# Mutating a minibinder against a pterin dehydratase

A leucine sits on a helix near the N-terminus of a putative pterin-4-alpha-carbinolamine dehydratase from Rhodobacterales, with a second leucine beside it and glutamates nearby. This greasy patch with charged edges was the site for a 78-residue minibinder. All structures and binding outcomes here were computed, not measured in the lab.

Target: MSDILSDEARHLLLEPLLKNGWALAEGRDALVKTYKFDSFVDAFGWMTRVAMWAEKWDHHPAWRNVYKTVEVELWSHDLGGLCAQDAKLARKMDSLICQSC

Starting binder: GSELSRLIDRAARVLARELKSARARRRLRRFARRAKRRVMRMARREPGGGRTPEGIERNVRAAAALMIPFVLENLDAD

The binder's first and third helices faced the target's Leu12 and Leu13, while its tail reached Ala84 and Gln85. Each trial mutated the parent sequence, meaning the best design so far. Mutated residues always belong to the binder.

## Leu15→Glu and Glu73→Arg

This variant's predicted engagement with the target faded sharply, leaving no reliable pose. Leu15, in helix 1, had rested against the target's Leu12 and Leu13, whereas Glu73, in helix 3, only grazed its Lys88. Burying a charge against leucines is the likelier problem, though the mutations were not separated.

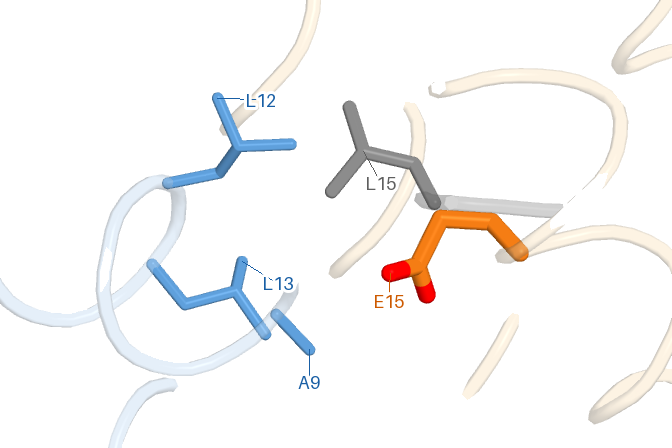
Leu15→Glu, overlaid on the earlier pose near the target's Ala9, Leu12 and Leu13, with the old side chain gray, the new one orange and target residues blue. Throughout, dashed lines are the polar contacts of just the one model drawn; the description keeps to bonds found in a majority of the models.

## Arg61→Gln and Leu75→Ile

Predicted binding held about steady, and the parent sequence stayed. In helix 3, Arg61 had formed a salt bridge with the target's Glu15 but sat near its like-charged Lys19. Glutamine hydrogen-bonded to the target's His11 instead. In the tail, Ile75 kept leucine's contacts with the target's Ala84 and Gln85.

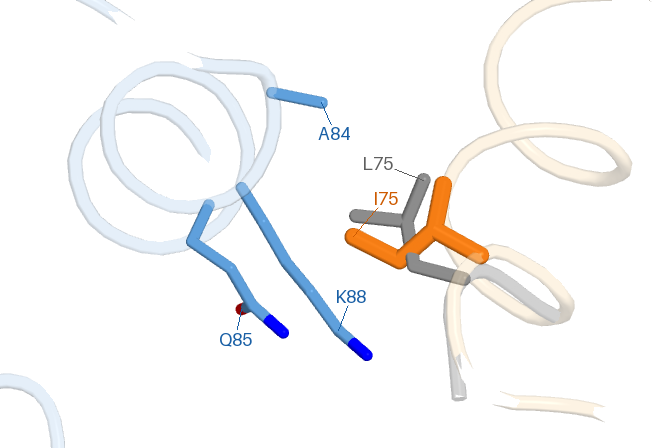
Leu75→Ile beside the target's Ala84, Gln85 and Lys88.

## Arg10→Glu and Glu73→His

The computed effect was strongly unfavorable, with no dependable pose. Arg10, in helix 1, had formed a salt bridge with the target's Glu8, so reversing its charge probably turned attraction into repulsion. Replacing the peripheral Glu73 may also have contributed.

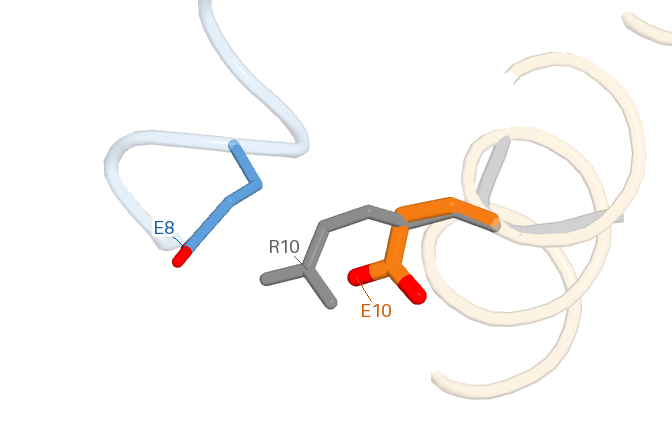
Arg10→Glu beside the target's Glu8.

## Val14→Tyr and Leu72→Val

These mutations were expected to weaken the complex greatly, and no trustworthy pose emerged. Val14, in helix 1, had nestled against the target's Glu8, Ala9 and Leu12, where tyrosine may be too bulky. Leu72, in helix 3, had lain against the target's Lys88, and valine offers less reach.

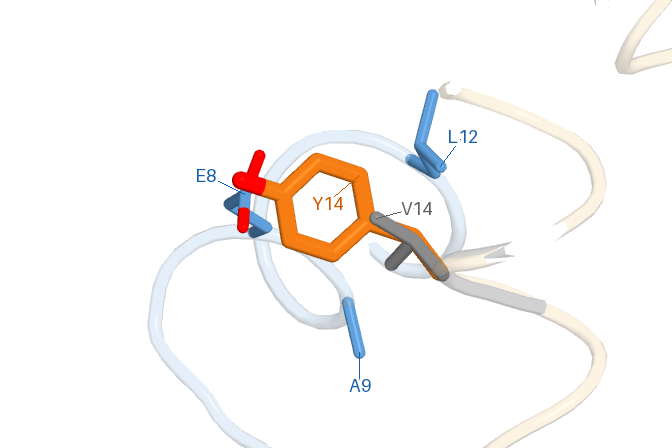
Val14→Tyr, overlaid on the earlier pose near the target's Glu8, Ala9 and Leu12.

## Ala11→Thr and Glu73→Lys

Relative to the parent sequence, this variant was predicted to bind far worse and had no convincing pose. Ala11, in helix 1, had sat against the target's Leu12, where a branched, polar threonine may fit poorly. However, every variant replacing Glu73 had now lost its pose, so that residue might matter more than its faint contact suggested.

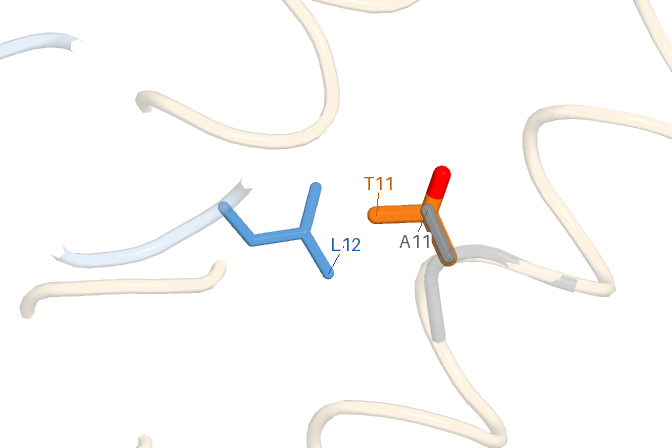
Ala11→Thr beside the target's Leu12.

## Leu19→Ile and Leu28→Phe

Per the model, this pair enhanced recognition of the target, and it became the parent sequence. Neither position, one in the loop after helix 1 and the other in helix 2, touched the target consistently before or after. The binder's Ile68 even lost contact with the target's Arg91. The contacts do not explain the gain, though better internal packing might.

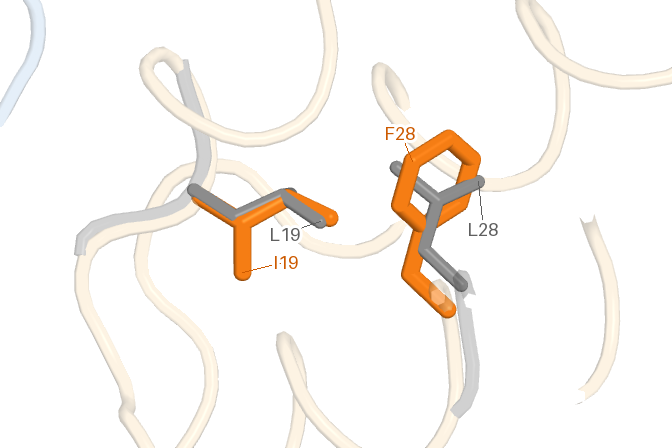
Leu19→Ile and Leu28→Phe, with no target residue close enough to draw.

## Arg10→Tyr and Val14→Tyr

Modelled engagement dropped steeply, and the pose became unreliable. Tyrosine at position 10 could not keep the salt bridge to the target's Glu8, while tyrosine at 14 again put a large ring where valine had fitted against the target's helix. Either could have been responsible.

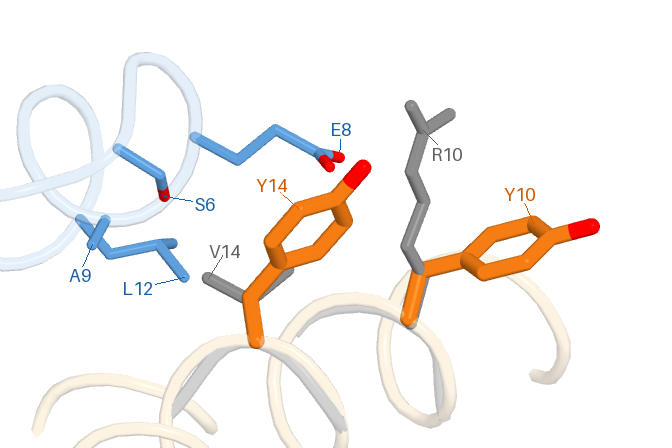
Arg10→Tyr and Val14→Tyr, overlaid on the earlier pose near the target's Glu8, Ala9 and Leu12.

## Lys20→Arg and Arg61→Met

Predicted binding improved, and both mutations were carried forward. Loop residue Lys20 had leaned on the target's Met1, and arginine hydrogen-bonded to its backbone. Met61 gave up arginine's salt bridge and hydrogen bond but lay across the target's His11, Leu12 and Glu15, with no charge to repel Lys19. The binder's Glu57 took over the bond to His11. A flexible nonpolar chain plausibly suited this spot, though the credit belongs to the pair.

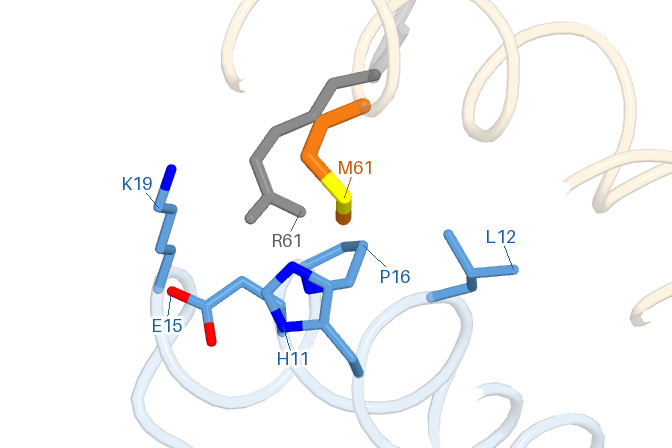
Arg61→Met among the target's His11, Leu12, Glu15, Pro16 and Lys19.

## Arg10→Gly and Val14→His

The predicted effect on binding was heavily unfavorable, without a credible pose. Glycine removed the side chain that had paired with the target's Glu8, and it tends to destabilize helices. Histidine brought a polar ring to valine's place beside the target's Ala9 and Leu12.

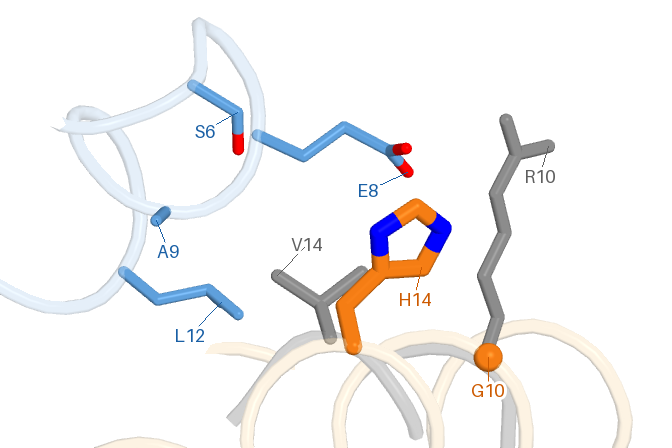
Arg10→Gly and Val14→His, overlaid on the earlier pose near the target's Glu8, Ala9 and Leu12.

## Ala11→Arg and Arg20→Lys

This pair was expected to leave the complex much weaker. Arg11 still touched the target's Leu12, and Lys20 exchanged the Met1 backbone bond for a salt bridge with the target's Asp3. But the binder's Met61 lost Leu12 and Glu15, and its Glu57 lost His11. Earlier parent sequences had carried Lys20, so crowding by Arg11 seems the likelier cause.

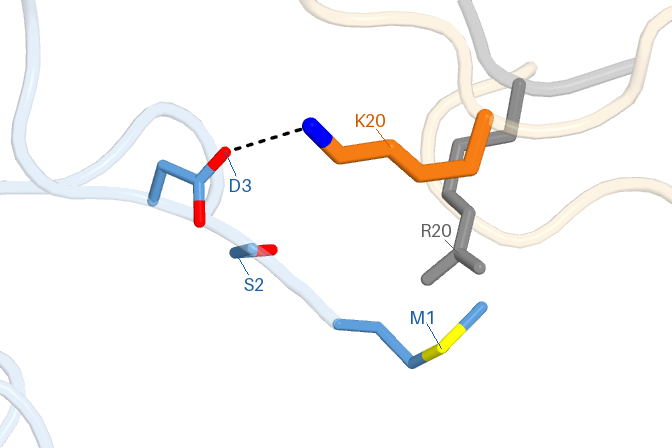
Arg20→Lys beside the target's Met1, Ser2 and Asp3.

## Leu7→Lys and Glu18→Ile

The model ranked this variant as a better binder than the parent sequence, which it replaced. Both positions lie in helix 1, and position 7 had no lasting target contact either way. Glu18 had brushed the target's Leu5, Ala9 and Ala84, and isoleucine also grazed Leu13. Removing a charge from these nonpolar surroundings may have helped. The binder's Asp76 gained a hydrogen bond to the target's Met1 backbone, while its Leu15 lost Leu13.

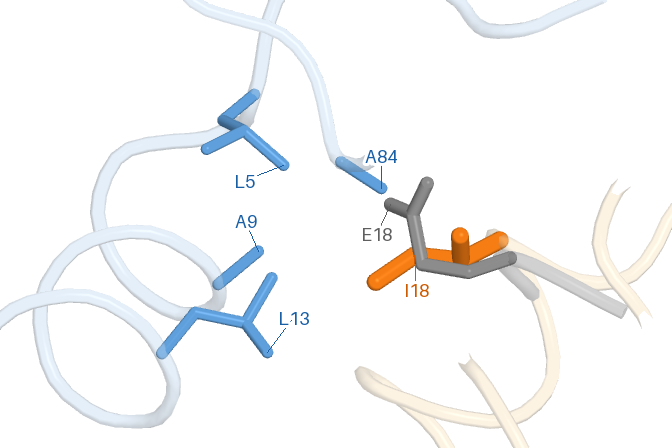
Glu18→Ile near the target's Leu5, Ala9, Leu13 and Ala84.

## Leu15→Ile and Glu57→Asp

In the model, these conservative changes severely impaired recognition and left the pose uncertain. Leu15 had rested on the target's Leu12, and Glu57, in helix 3, had hydrogen-bonded to its His11. Isoleucine branches closer to the backbone and aspartate is shorter, so shape or reach may have been at fault.

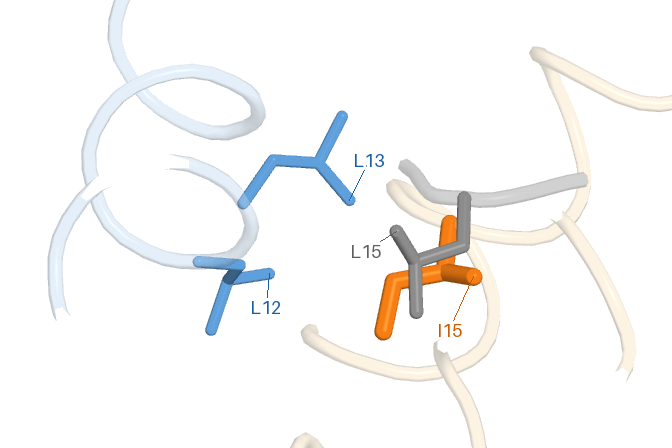
Leu15→Ile beside the target's Leu12 and Leu13.

## Met61→Leu and Leu75→Asn

Engagement was predicted to fall markedly. Leu61 kept the target's Glu15 but lost His11 and Leu12, and polar Asn75 only skimmed Ala84 and Gln85, where leucine had packed. The hydrogen bonds from the binder's Glu57 to His11 and Asp76 to Met1 also vanished. New contacts with the target's Leu13 apparently could not compensate.

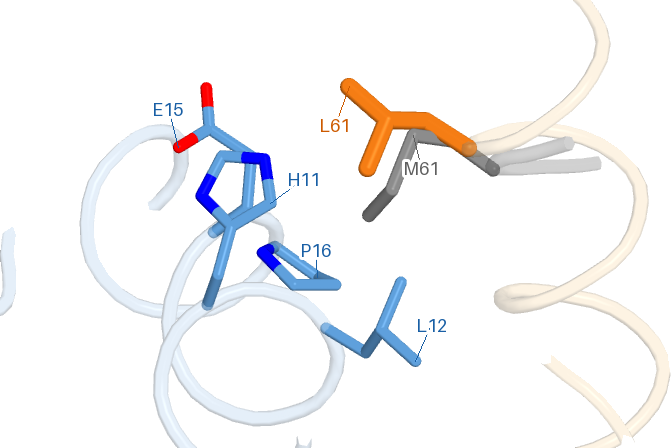
Met61→Leu near the target's His11, Leu12, Glu15 and Pro16.

## Ile68→Glu and Leu72→Met

The computed verdict was little change, so neither mutation was kept. In helix 3, Glu68 retained isoleucine's contact with the target's Leu13 and added a salt bridge to Arg91. Met72 traded the target's Ala84 and Arg91 for Leu13 and Ala87, keeping its packing and backbone hydrogen bond with Lys88. The binder's Asp76 lost its Met1 bond, and gains and losses may have cancelled.

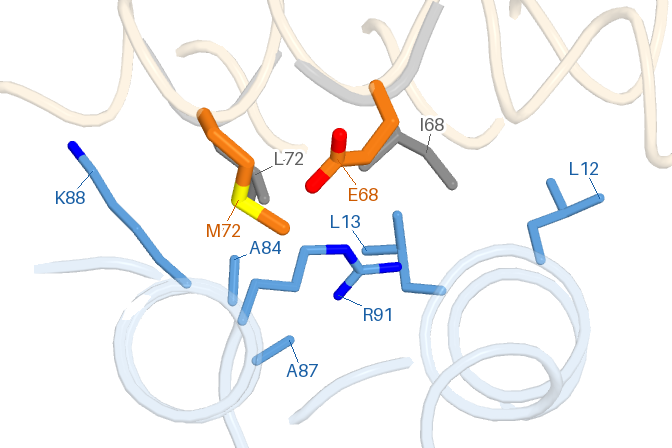
Ile68→Glu and Leu72→Met near the target's Leu13, Ala84, Ala87, Lys88 and Arg91.

## Arg20→Ala and Glu57→Arg

The modelled effect was decidedly unfavorable for binding. Arg20 had been holding the target's Met1 backbone and Asp3, and Glu57 its His11. Neither replacement kept a stable contact, and the binder's Ala64 came off the target's Leu12. Losing polar anchors on both sides of the patch probably loosened the fit.

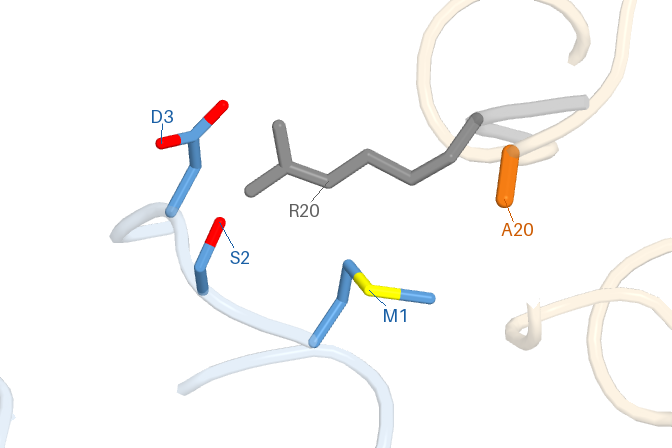
Arg20→Ala near the target's Met1, Ser2 and Asp3.

## Ile18→Thr and Asp76→Glu

The complex was expected to weaken substantially. Thr18 lost isoleucine's light nonpolar contacts, and in the tail, Glu76 lost aspartate's hydrogen bonds to the target's Met1 backbone and Gln85. The charge at 76 was unchanged, suggesting that those bonds depended on side-chain length.

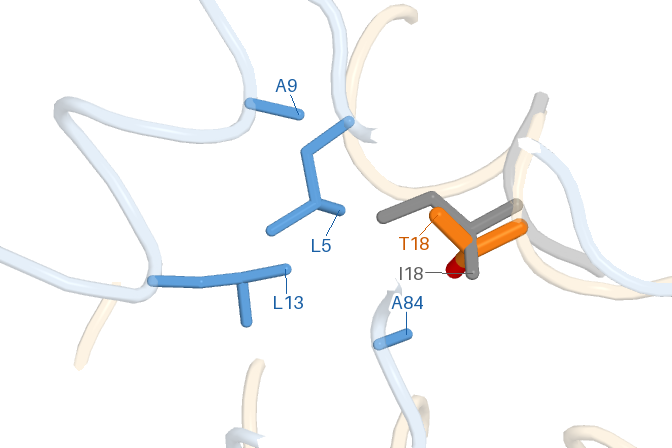
Ile18→Thr near the target's Leu5, Ala9, Leu13 and Ala84.

## Val14→Asn and Leu75→Tyr

Against the parent sequence, predicted binding was far worse. The pose shifted, and Asn14 kept only the target's Leu12. Tyr75 left Gln85, packed against the target's Leu5, Ala9 and Ala84, and hydrogen-bonded to its Ser6 backbone. The binder's Arg17 replaced Arg10 as Glu8's partner, while Ala11 lost Leu12 and Glu57 lost His11. Tyrosine's new contacts may have come at the expense of the central fit.

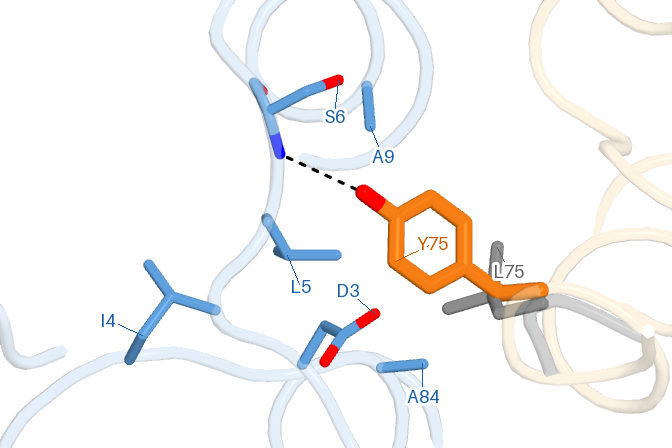
Leu75→Tyr, with the old binder overlaid on the new pose, near the target's Leu5, Ser6, Ala9 and Ala84.

## The final design

The best design carried Leu7→Lys, Glu18→Ile, Leu19→Ile, Lys20→Arg, Leu28→Phe and Arg61→Met. Its predicted binding was far better than the starting binder's, with a confidently modelled interface.

Final binder: GSELSRKIDRAARVLARIIRSARARRRFRRFARRAKRRVMRMARREPGGGRTPEGIERNVMAAAALMIPFVLENLDAD

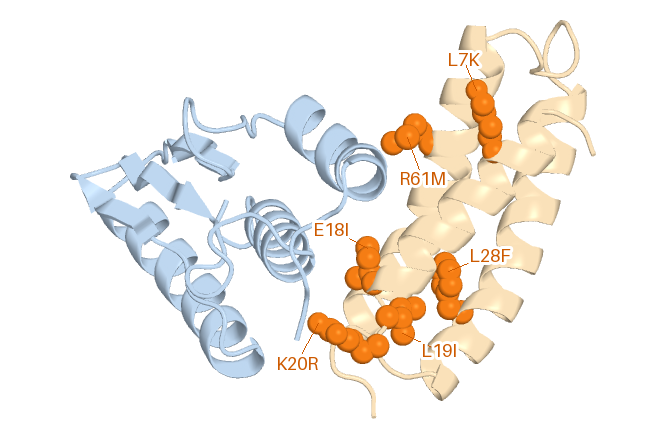
The final complex, with the target pale blue, the binder pale orange and the side chains that differ from the start as orange spheres.

## What this target wants

Because mutations came in pairs, preferences at single positions remain inferences. The predictions favor a close nonpolar fit around the target's Leu12, supplied by the binder's small Ala11 and Ala64, compact Val14, Leu15 and flexible Met61. They also favor a hydrophobic residue at binder position 75, against the target's Ala84 and Gln85, with leucine or isoleucine serving. Binder positions 68 and 72, facing the target's Leu13 and Lys88, appeared more forgiving.

Around that core, the predictions favor polar partners of suitable charge and length: the binder's Arg10 for the target's Glu8, Arg20 for the Met1 backbone and Asp3, Glu57 for His11, and Asp76 for the Met1 backbone and Gln85. They argue against bulky or polar residues at binder positions 11 and 14, charge or early branching at 15, asparagine or tyrosine at 75, and removing or resizing the polar anchors.